# An antibody interface with a bacterial YaeQ family protein

The target is a bacterial YaeQ family protein: MALSARICKAELNVIDMDRHYYQQHSLTLAQHPSETDERLMVRLLVFALQASESLTFTKGLSTDDEPDLWQKSLSDDIELWIELGLPSEKRLKKASGRSQQVIVYTYGSGSAEMWWKQMEAPLARFKNISVFHIDTETTEALSKLVQRNMDVQISLQDGEVTWDSGEKNLSFTPEKLR

The starting antibody Fv, with heavy (HC) and light (LC) chains each numbered sequentially: VH: QVQLVQSGAEVKKPGSSVKVSCKASGGTFSDYFVSWVRQAPGQGLEWMGWIIQTEQFANYAQKFQGRVIITADESSNTAYMELNSLKSEDTAVYYCAKGQKRKGPKGDKKLLPVETIWGQGTMVTVSS VL: DIVLTQTPLSLPVSLGDQASISCRSSQSLLTSKRTNRLHWYLQKPGQSPKLLIYKASNLFSGVPDRFSGSGSGTDFTLKISRVEAEDLGVYFCSQSMSIFRITFGAGTKLELK

Backbone model:
């Protein structure tokens, strides 16, 4: 008997004053059986932070050869490759070669700090890789907000992110490591 | 130098709708957003929503969701607030107010979410 | 919603008095960038509200320096060093921590004894 994905739906209202992007998105998120609520919510958050008309979720944890999110041109060129978590140098080298831009969003505690210490030097040669970190307080708070149907309002102003789900307001700034 | 001039007072019956206008002079809406705030007699201020005119993107307070429509016409420098299904508790002075954009670190313009200029107010009275 | 509680609701003064008005928020208004999204307005009788102080402590252009704002997180104070007749009216605090849920305090009426 195969395990099935949990399906969550999100109505996401993005007000990005830094990029001047203002759009509502109706999203369906398939949560792989091995995907934690924390990772699911980081996926949704990162979608909002990098939102565009063509940004999409991929198969994610269901396959090794796709990112978590990407944006492709009409000619199928990869404009943006987004990795969540702690990807290997080998994976990032491949992503960098295949994409115009690569963004990594790390999250969690000591493992993310150790990962960055190991990766900072090797990644210096890649001009198209950016690295951000989302603190543990934020990701733990987000994980408690998971629902099958979510209404999320998110704003970005001067790098400050405000997440408003009606039940809770969260305010934080993703840390830019690179 | 920017001034916000609102349409005149209105008397309405319950169940009807009202549309208040707010015209900017001495500037354009392209550099800022417009908020709508009301004040019932003897009461405090209540935010209703705002619009970013260049994006034609409006956002509403939950209390008014489904009853309020905020629009803007950039060619006439006029913003509008329409409130439907009026009730006696909607009797209030309705204000438009503008925020402003300021330059960000990359030379882009960013919203300052503080209303700096207010219209004179429009009294809307709802009575049977 | 973030609830702003102002005290006192009415503040009788004599001209020349110092005045102090409190605003307490049900949630912190301090951003991760260490700024407070709390603002102060004055509404004089028969007039529209007018911005006095933004981001807790920044005096808006044209506002006399007898006005000051202080506080952080959940507790904020507006002070007037010497009240003048033109300062009479209702003072409102407002928060913009979430631009989707802007709220105001109930107001503090500054009035003559």
């Amino acid at each position: 008997m195969a395990l099935s994905a949990r399906i969550c739906k999100a109505e996401l209202n993005v007000i990005d004053m830094d990029r001047h992007y203002y759009q509502q998105h109706s999203l369906t998120l398939a949560q792989h059986p091995s995907e934690t609520d924390e990772r699911l919510m980081v996926r949704l958050l990162v979608f909002a932070l990098q939102a565009s008309e063509s940004l999409t979720f991929t198969k994610g944890l269901s396959t090794d050869d796709e990112p978590d999110l990407w944006q492709k041109s009409l000619s199928d060129d990869i404009e943006l490759w987004i990795e969540l978590g702690l990807p290997s140098e080998k994976r990032l080298k491949k992503a960098s070669g295949r994409s115009q831009q690569v963004i990594v969003y790390t999250y969690g505690s000591g493992s993310a700090e150790m990962w960055w210490k190991q990766m900072e030097a090797p990644l210096a040669r890649f001009k198209n890789i950016s690295v951000f970190h989302i603190d543990t307080e934020t990701t733990e708070a987000l994980s408690k907000l998971v629902q099958r149907n979510m209404d999320v309002q998110i704003s970005l102003q001067d790098g400050e992110v405000t997440w408003d789900s009606g039940e809770k307001n969260l305010s934080f700034t993703p840390e830019k490591l690179r | 130098q920017v001034q916000l001039v609102q349409s005149g007072a209105e008397v309405k019956k319950p169940g009807s709708s009202v549309k208040v206008s707010c015209k900017a002079s001495g500037g354009t809406f392209s550099d800022y957003f417009v908020s709508w705030v009301r004040q019932a007699p003897g009461q405090g201020l209540e935010w209703m929503g705002w619009i970013i005119q260049t994006e034609q993107f409006a956002n509403y307070a939950q209390k008014f969701q489904g009853r309020v429509i905020i629009t803007a016409d950039e060619s006439s420098n006029t913003a509008y607030m329409e409130l439907n299904s009026l009730k006696s508790e909607d009797t209030a002075v309705y204000y438009c107010a503008k925020g402003q954009k300021r330059k960000g670190p990359k030379g882009d313009k960013k919203l300052l979410p503080v209303e700096t200029i207010w219209g004179q107010g429009t009294m809307v009275t709802v009575s049977s | 919603d973030i609830v702003l509680t102002q005290t006192p609701l009415s503040l009788p003064v004599s001209l020349g008095d110092q005045a102090s008005i409190s605003c307490r928020s049900s949630q912190s208004l301090l951003t991760s960038k260490r700024t407070n999204r709390l603002h102060w307005y004055l509404q004089k009788p028969g007039q529209s509200p007018k911005l006095l102080i933004y981001k807790a402590s920044n005096l808006f252009s044209g506002v006399p320096d007898r006005f000051s704002g202080s506080g952080s997180g959940t507790d904020f104070t507006l002070k007037i060093s010497r009240v003048e007749a033109e300062d009479l009216g209702v003072y409102f605090c407002s928060q913009s921590m979430s631009i989707f849920r802007i709220t105001f305090g109930a107001g503090t009426k500054l009035e003559l004894k």

Every structure and every effect on binding described here comes from computation, not from experiment.

## LC CDR3 and the target's strands

One would expect the LC S98D, LC F100Y variant to bind more weakly than the starting design, our first parent sequence. LC Tyr100 gains hydrogen bonds to the backbone of target Asn13 and Ile154, but gives up the phenylalanine's contact with target Ser155. LC Ser98 hydrogen-bonds to target Asp164, whereas aspartate bonds to target Asn169 and puts a negative charge beside Asp164. That repulsion is a plausible cause, and the parent stays.

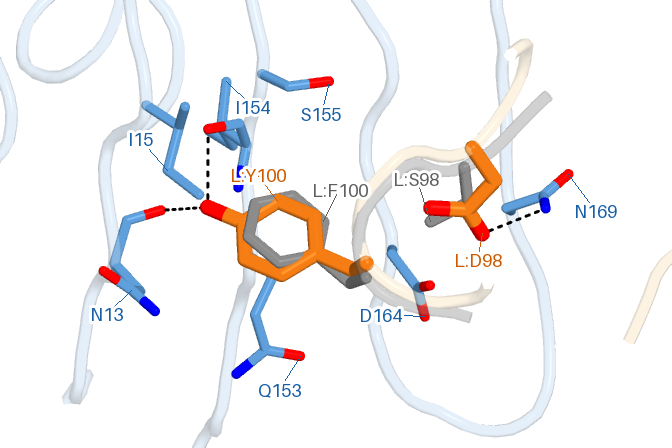
LC F100Y and S98D near target Ile15, Ile154 and Asp164, with old side chains gray, new ones orange and target residues blue. Each close-up shows one of several predicted models, with close polar atoms joined by dashes; the text follows the consensus of the predictions, so the two can differ.

Introduced into the parent sequence, HC F57L, LC K33Y and LC F100T produce a large predicted loss in binding. In the parent, both phenylalanines lie against target Ile15, and LC Lys33 bonds to the backbone of target Asp158. The variant cannot be placed reliably on the target, so there are no new contacts to explain the loss. It is dropped.

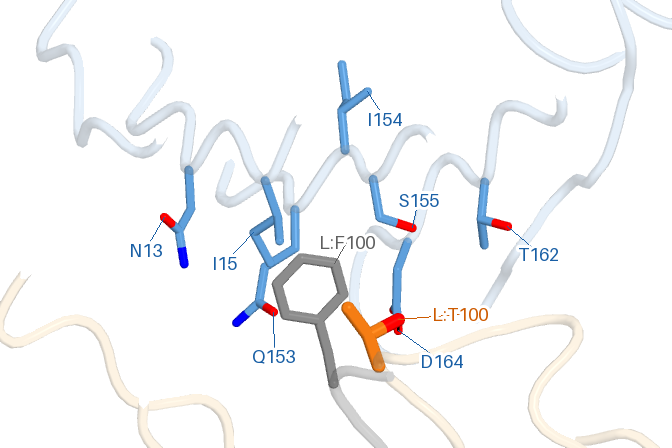
LC F100T with target Ile15, Gln153, Ile154 and Ser155.

Following HC L111F and LC I99A, the antibody is predicted to bind about as strongly as before. HC Leu111 only grazes the target, while phenylalanine reaches target Met17 and His20. Shortening LC Ile99 keeps target Met17 but gives up Ile15 and Ser155. Packing gained at one site may offset packing lost at the other. The parent is retained.

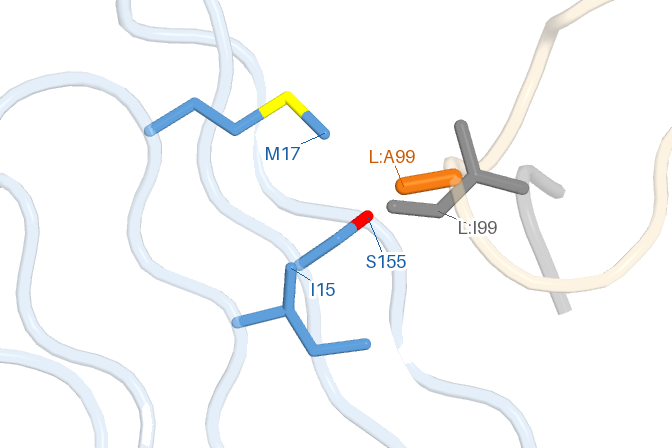
LC I99A with target Ile15, Met17 and Ser155.

## The Asp158 loop and the Ile15–Tyr22 patch

After HC Q100L, HC R102I, HC D108K and LC K33R, the antibody is expected to gain affinity over its parent. None of the three HC positions makes lasting contact, before or after. LC Arg33 keeps the lysine's bond to the backbone of target Asp158 and adds a salt bridge to its side chain, while HC Lys110 gains one to target Glu160. Better pairing with this acidic region may explain the gain, although no mutation is tested alone. All four are carried forward.

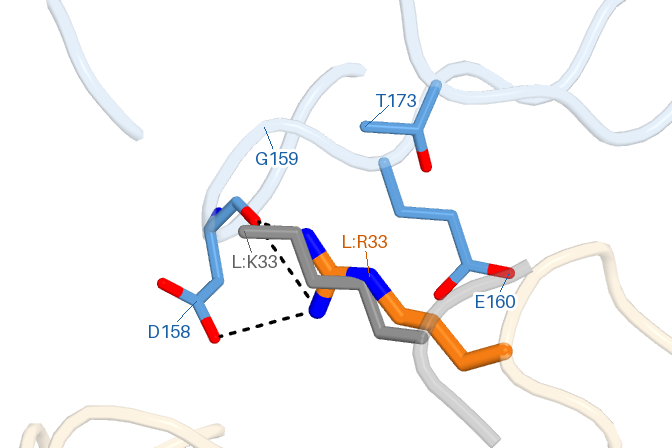
LC K33R with target Asp158, Gly159 and Glu160.

One would expect the HC W50F, LC I99P variant to bind more weakly than this new parent. The smaller ring at HC 50 still meets target Ile15, and proline keeps the isoleucine's contact with target Ser155 while also touching Ile15. However, the antibody shifts, and HC Lys110 loses its salt bridge to target Glu160. The cost may therefore be indirect. Neither mutation is kept.

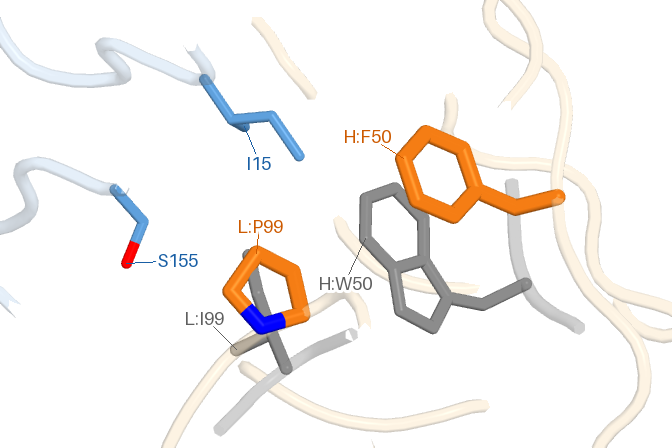
LC I99P and HC W50F with target Ile15 and Ser155.

Introduced into the parent sequence, HC F57L, LC T31S and LC S98N produce a predicted gain in binding. As the antibody repositions, HC Leu57 keeps the phenylalanine's contacts with target Ile15 and Tyr22 and adds Asn13 and Gln23. LC Asn98 preserves the bond to target Asp164 and rests against Thr162, while LC Ser31 loses the threonine's bond to target Glu160. Elsewhere, HC Asn59 now bonds to target Gln153. The credit cannot be divided among the mutations, and this variant becomes the parent.

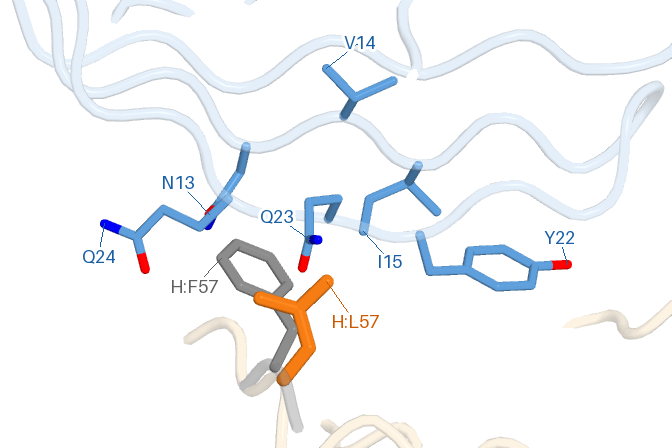
HC F57L with target Asn13, Ile15, Tyr22 and Gln23, the old binder overlaid on the new pose.

Following HC N59G, LC S32L, LC T35P and LC N98R, the antibody is predicted to bind far more weakly. The replaced residues hydrogen-bond to target Gln153, Thr173, Asp158 and Asp164, respectively. Disturbing all these polar links at once is probably too costly, but no dependable model of the complex emerges to confirm it. The parent stands.

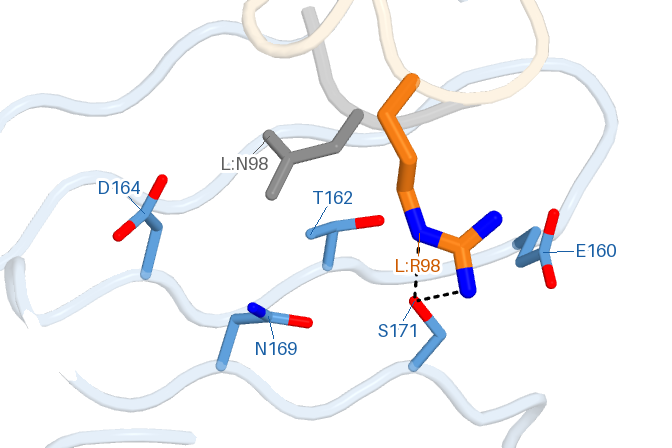
LC N98R with target Thr162, Asp164 and Asn169.

After HC L57F and LC T35V, the antibody is expected to lose affinity relative to its parent. The restored phenylalanine touches the same target residues as leucine. Valine resembles threonine in shape but lacks its hydroxyl, and the hydrogen bond to target Asp158 disappears, along with the salt bridge from LC Lys55 to that residue. This points to LC T35V without proving it. Both mutations are set aside.

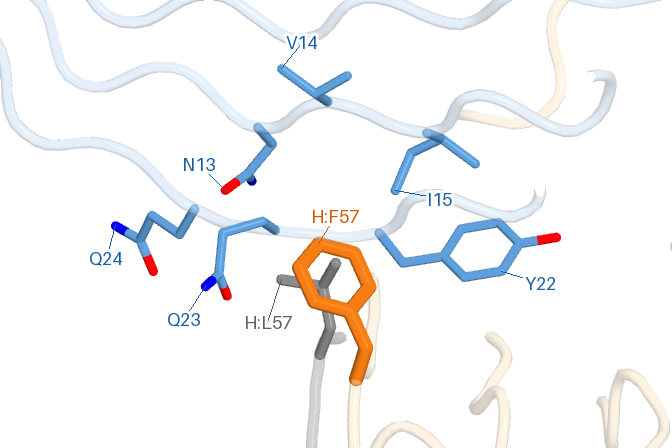
HC L57F with target Asn13, Ile15, Tyr22 and Gln23.

## LC CDR1, LC CDR3 and the target from Gln153 to Glu160

One would expect the LC S31V, LC F100R variant to bind much more weakly than the parent. Valine settles against target Glu160, which serine hardly reaches. Arginine keeps target Ile15 and Gln153 and bonds to the latter, but loses the phenylalanine's contacts with Ile154, Ser155 and Asp164. The antibody also shifts, shedding HC CDR2 contacts. A flexible, charged side chain seems a poor substitute for the phenyl ring here, and the parent remains.

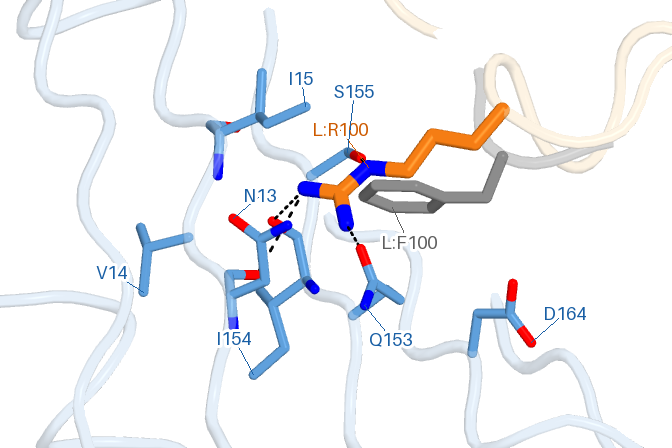
LC F100R with target Ile15, Gln153, Ser155 and Asp164.

Introduced into the parent sequence, HC A58E and LC R33P produce a large loss in computed binding. HC Ala58 merely brushes target Asn13, and glutamate finds no stable partner. Proline has neither the reach nor the hydrogen-bond donors of LC Arg33, and its contact with target Asp158 vanishes. That may help drive the accompanying shift, in which HC Ile52 leaves target Tyr22. The variant is discarded.

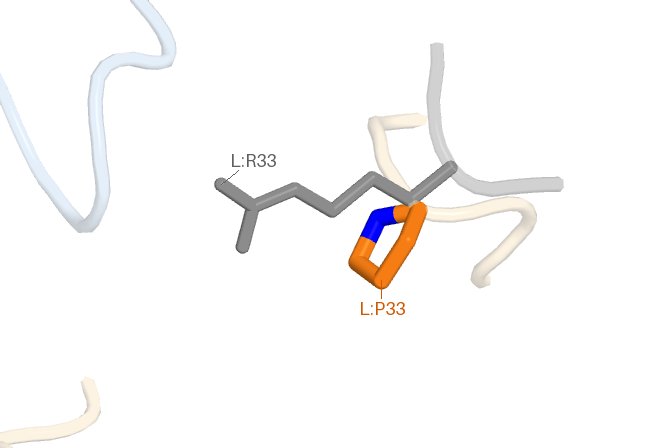
LC R33P, with the old binder overlaid on the new pose.

Following HC L111I and LC R37K, the antibody is predicted to bind more strongly. Isoleucine keeps the leucine's contact with target Tyr22 and adds His20. At LC 37, lysine trades the arginine's bond to the backbone of target Gln157 for a salt bridge with Asp158. LC Met97 gains backbone hydrogen bonds to target Gln157 and Thr162, though LC Arg33 loses its bond to the target Asp158 backbone. These conservative mutations appear to refine the fit, and both join the parent sequence.

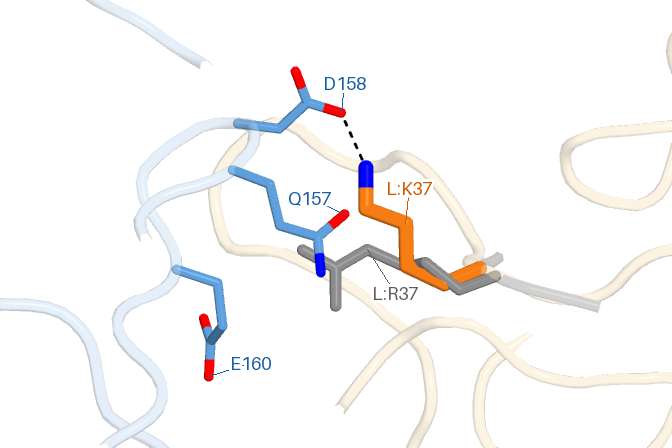
LC R37K with target Gln157, Asp158 and Glu160.

After HC I52V, LC S32D and LC F100W, the antibody is expected to show a large loss in affinity relative to that parent. The shorter valine no longer reaches target Tyr22. LC Asp32 exchanges the serine's bond to the target Asp158 backbone for bonds to Ser171 and Thr173, but sits near negatively charged target Glu160. Tryptophan retains only target Ile15 and Gln153 of the phenylalanine's partners, and the antibody moves. Lost packing, repulsion and excess bulk may all contribute. None of the mutations is kept.

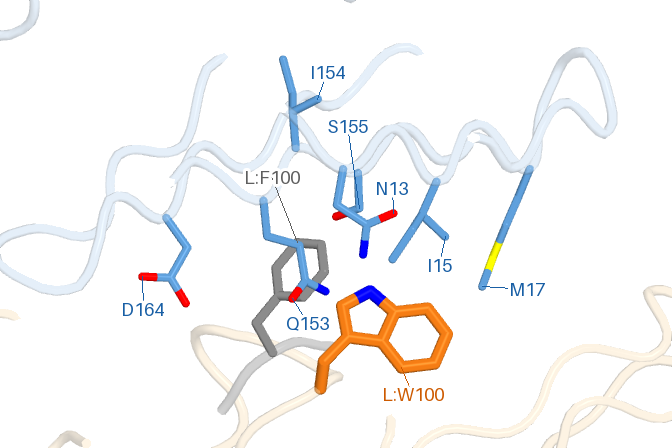
LC F100W with target Ile15, Gln153, Ile154 and Ser155.

## The HC loops and the target around His20

One would expect the HC P113M, LC S32T variant to bind more weakly than the parent. Methionine lies against target Met17, which proline only skims. Threonine bonds to target Glu160 and Thr173 in place of the serine's bond to Asp158. However, HC Asp31, Lys110 and Ile111 lose their links to target His20, Asp18 and Tyr22, respectively, which may outweigh the local gains. The parent is unchanged.

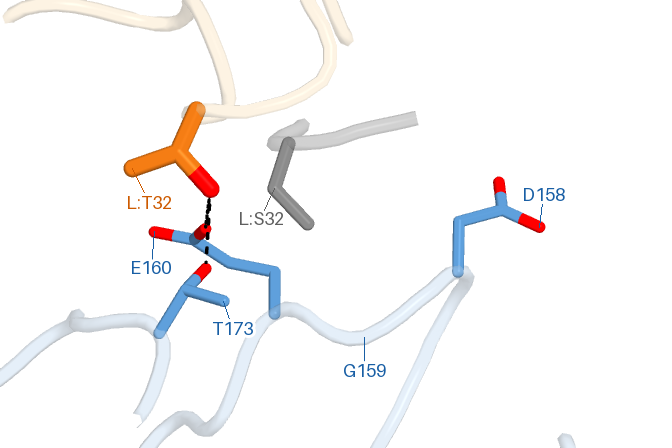
LC S32T with target Asp158, Glu160 and Thr173.

Introduced into the parent sequence, the HC mutations F29L, D31N, G99S and K109E produce a predicted loss in binding. HC positions 29 and 99 make no sustained contact in either form. HC Glu109 bonds through its backbone to target His20, which lysine scarcely touches, but HC Asn31 loses the aspartate's bond to that histidine. HC Ile111 also leaves target Tyr22, and LC Thr35 releases target Asp158. The contacts do not single out a cause, and the variant is dropped.

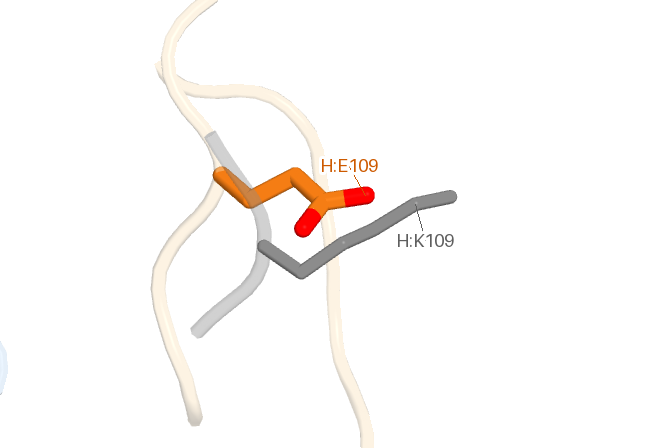
A close-up of HC K109E.

## The whole interface

The best design carries HC F57L, Q100L, R102I, D108K and L111I with LC T31S, K33R, R37K and S98N. It is predicted to bind far better than the starting design, and its interface is modelled with confidence.

Its sequence: VH: QVQLVQSGAEVKKPGSSVKVSCKASGGTFSDYFVSWVRQAPGQGLEWMGWIIQTEQLANYAQKFQGRVIITADESSNTAYMELNSLKSEDTAVYYCAKGLKIKGPKGKKKILPVETIWGQGTMVTVSS VL: DIVLTQTPLSLPVSLGDQASISCRSSQSLLSSRRTNKLHWYLQKPGQSPKLLIYKASNLFSGVPDRFSGSGSGTDFTLKISRVEAEDLGVYFCSQSMNIFRITFGAGTKLELK

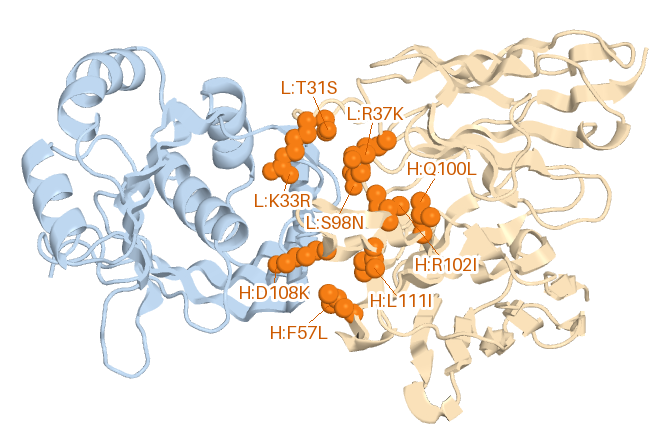
The final complex, with the target pale blue, the antibody pale orange and side chains that differ from the start as orange spheres.

The predictions favor well-fitted hydrophobic side chains over target Ile15, Met17 and Tyr22, supplied by HC Trp50, Ile52, Leu57 and Ile111 and by LC Ile99 and Phe100. Phenylalanine looks safest at LC 100: variants with tyrosine, threonine, arginine or tryptophan there all fare worse, although each carries other mutations too.

They also favor positive charges and hydrogen-bond donors facing the target's acidic residues. HC Lys110 and LC Arg33, Lys37 and Lys55 gather around target Asp18 and Asp158, supported by the small hydroxyl side chains of LC Ser32 and Thr35. LC Asn98 and Arg101 engage target Asp164, while polar HC Asp31 and Asn59 bond to target His20 and Gln153.

On the same computed evidence, avoid acidic side chains beside target Glu160 or Asp164, proline at LC 33, 35 or 99, and mutations that win a local contact at the expense of these polar links.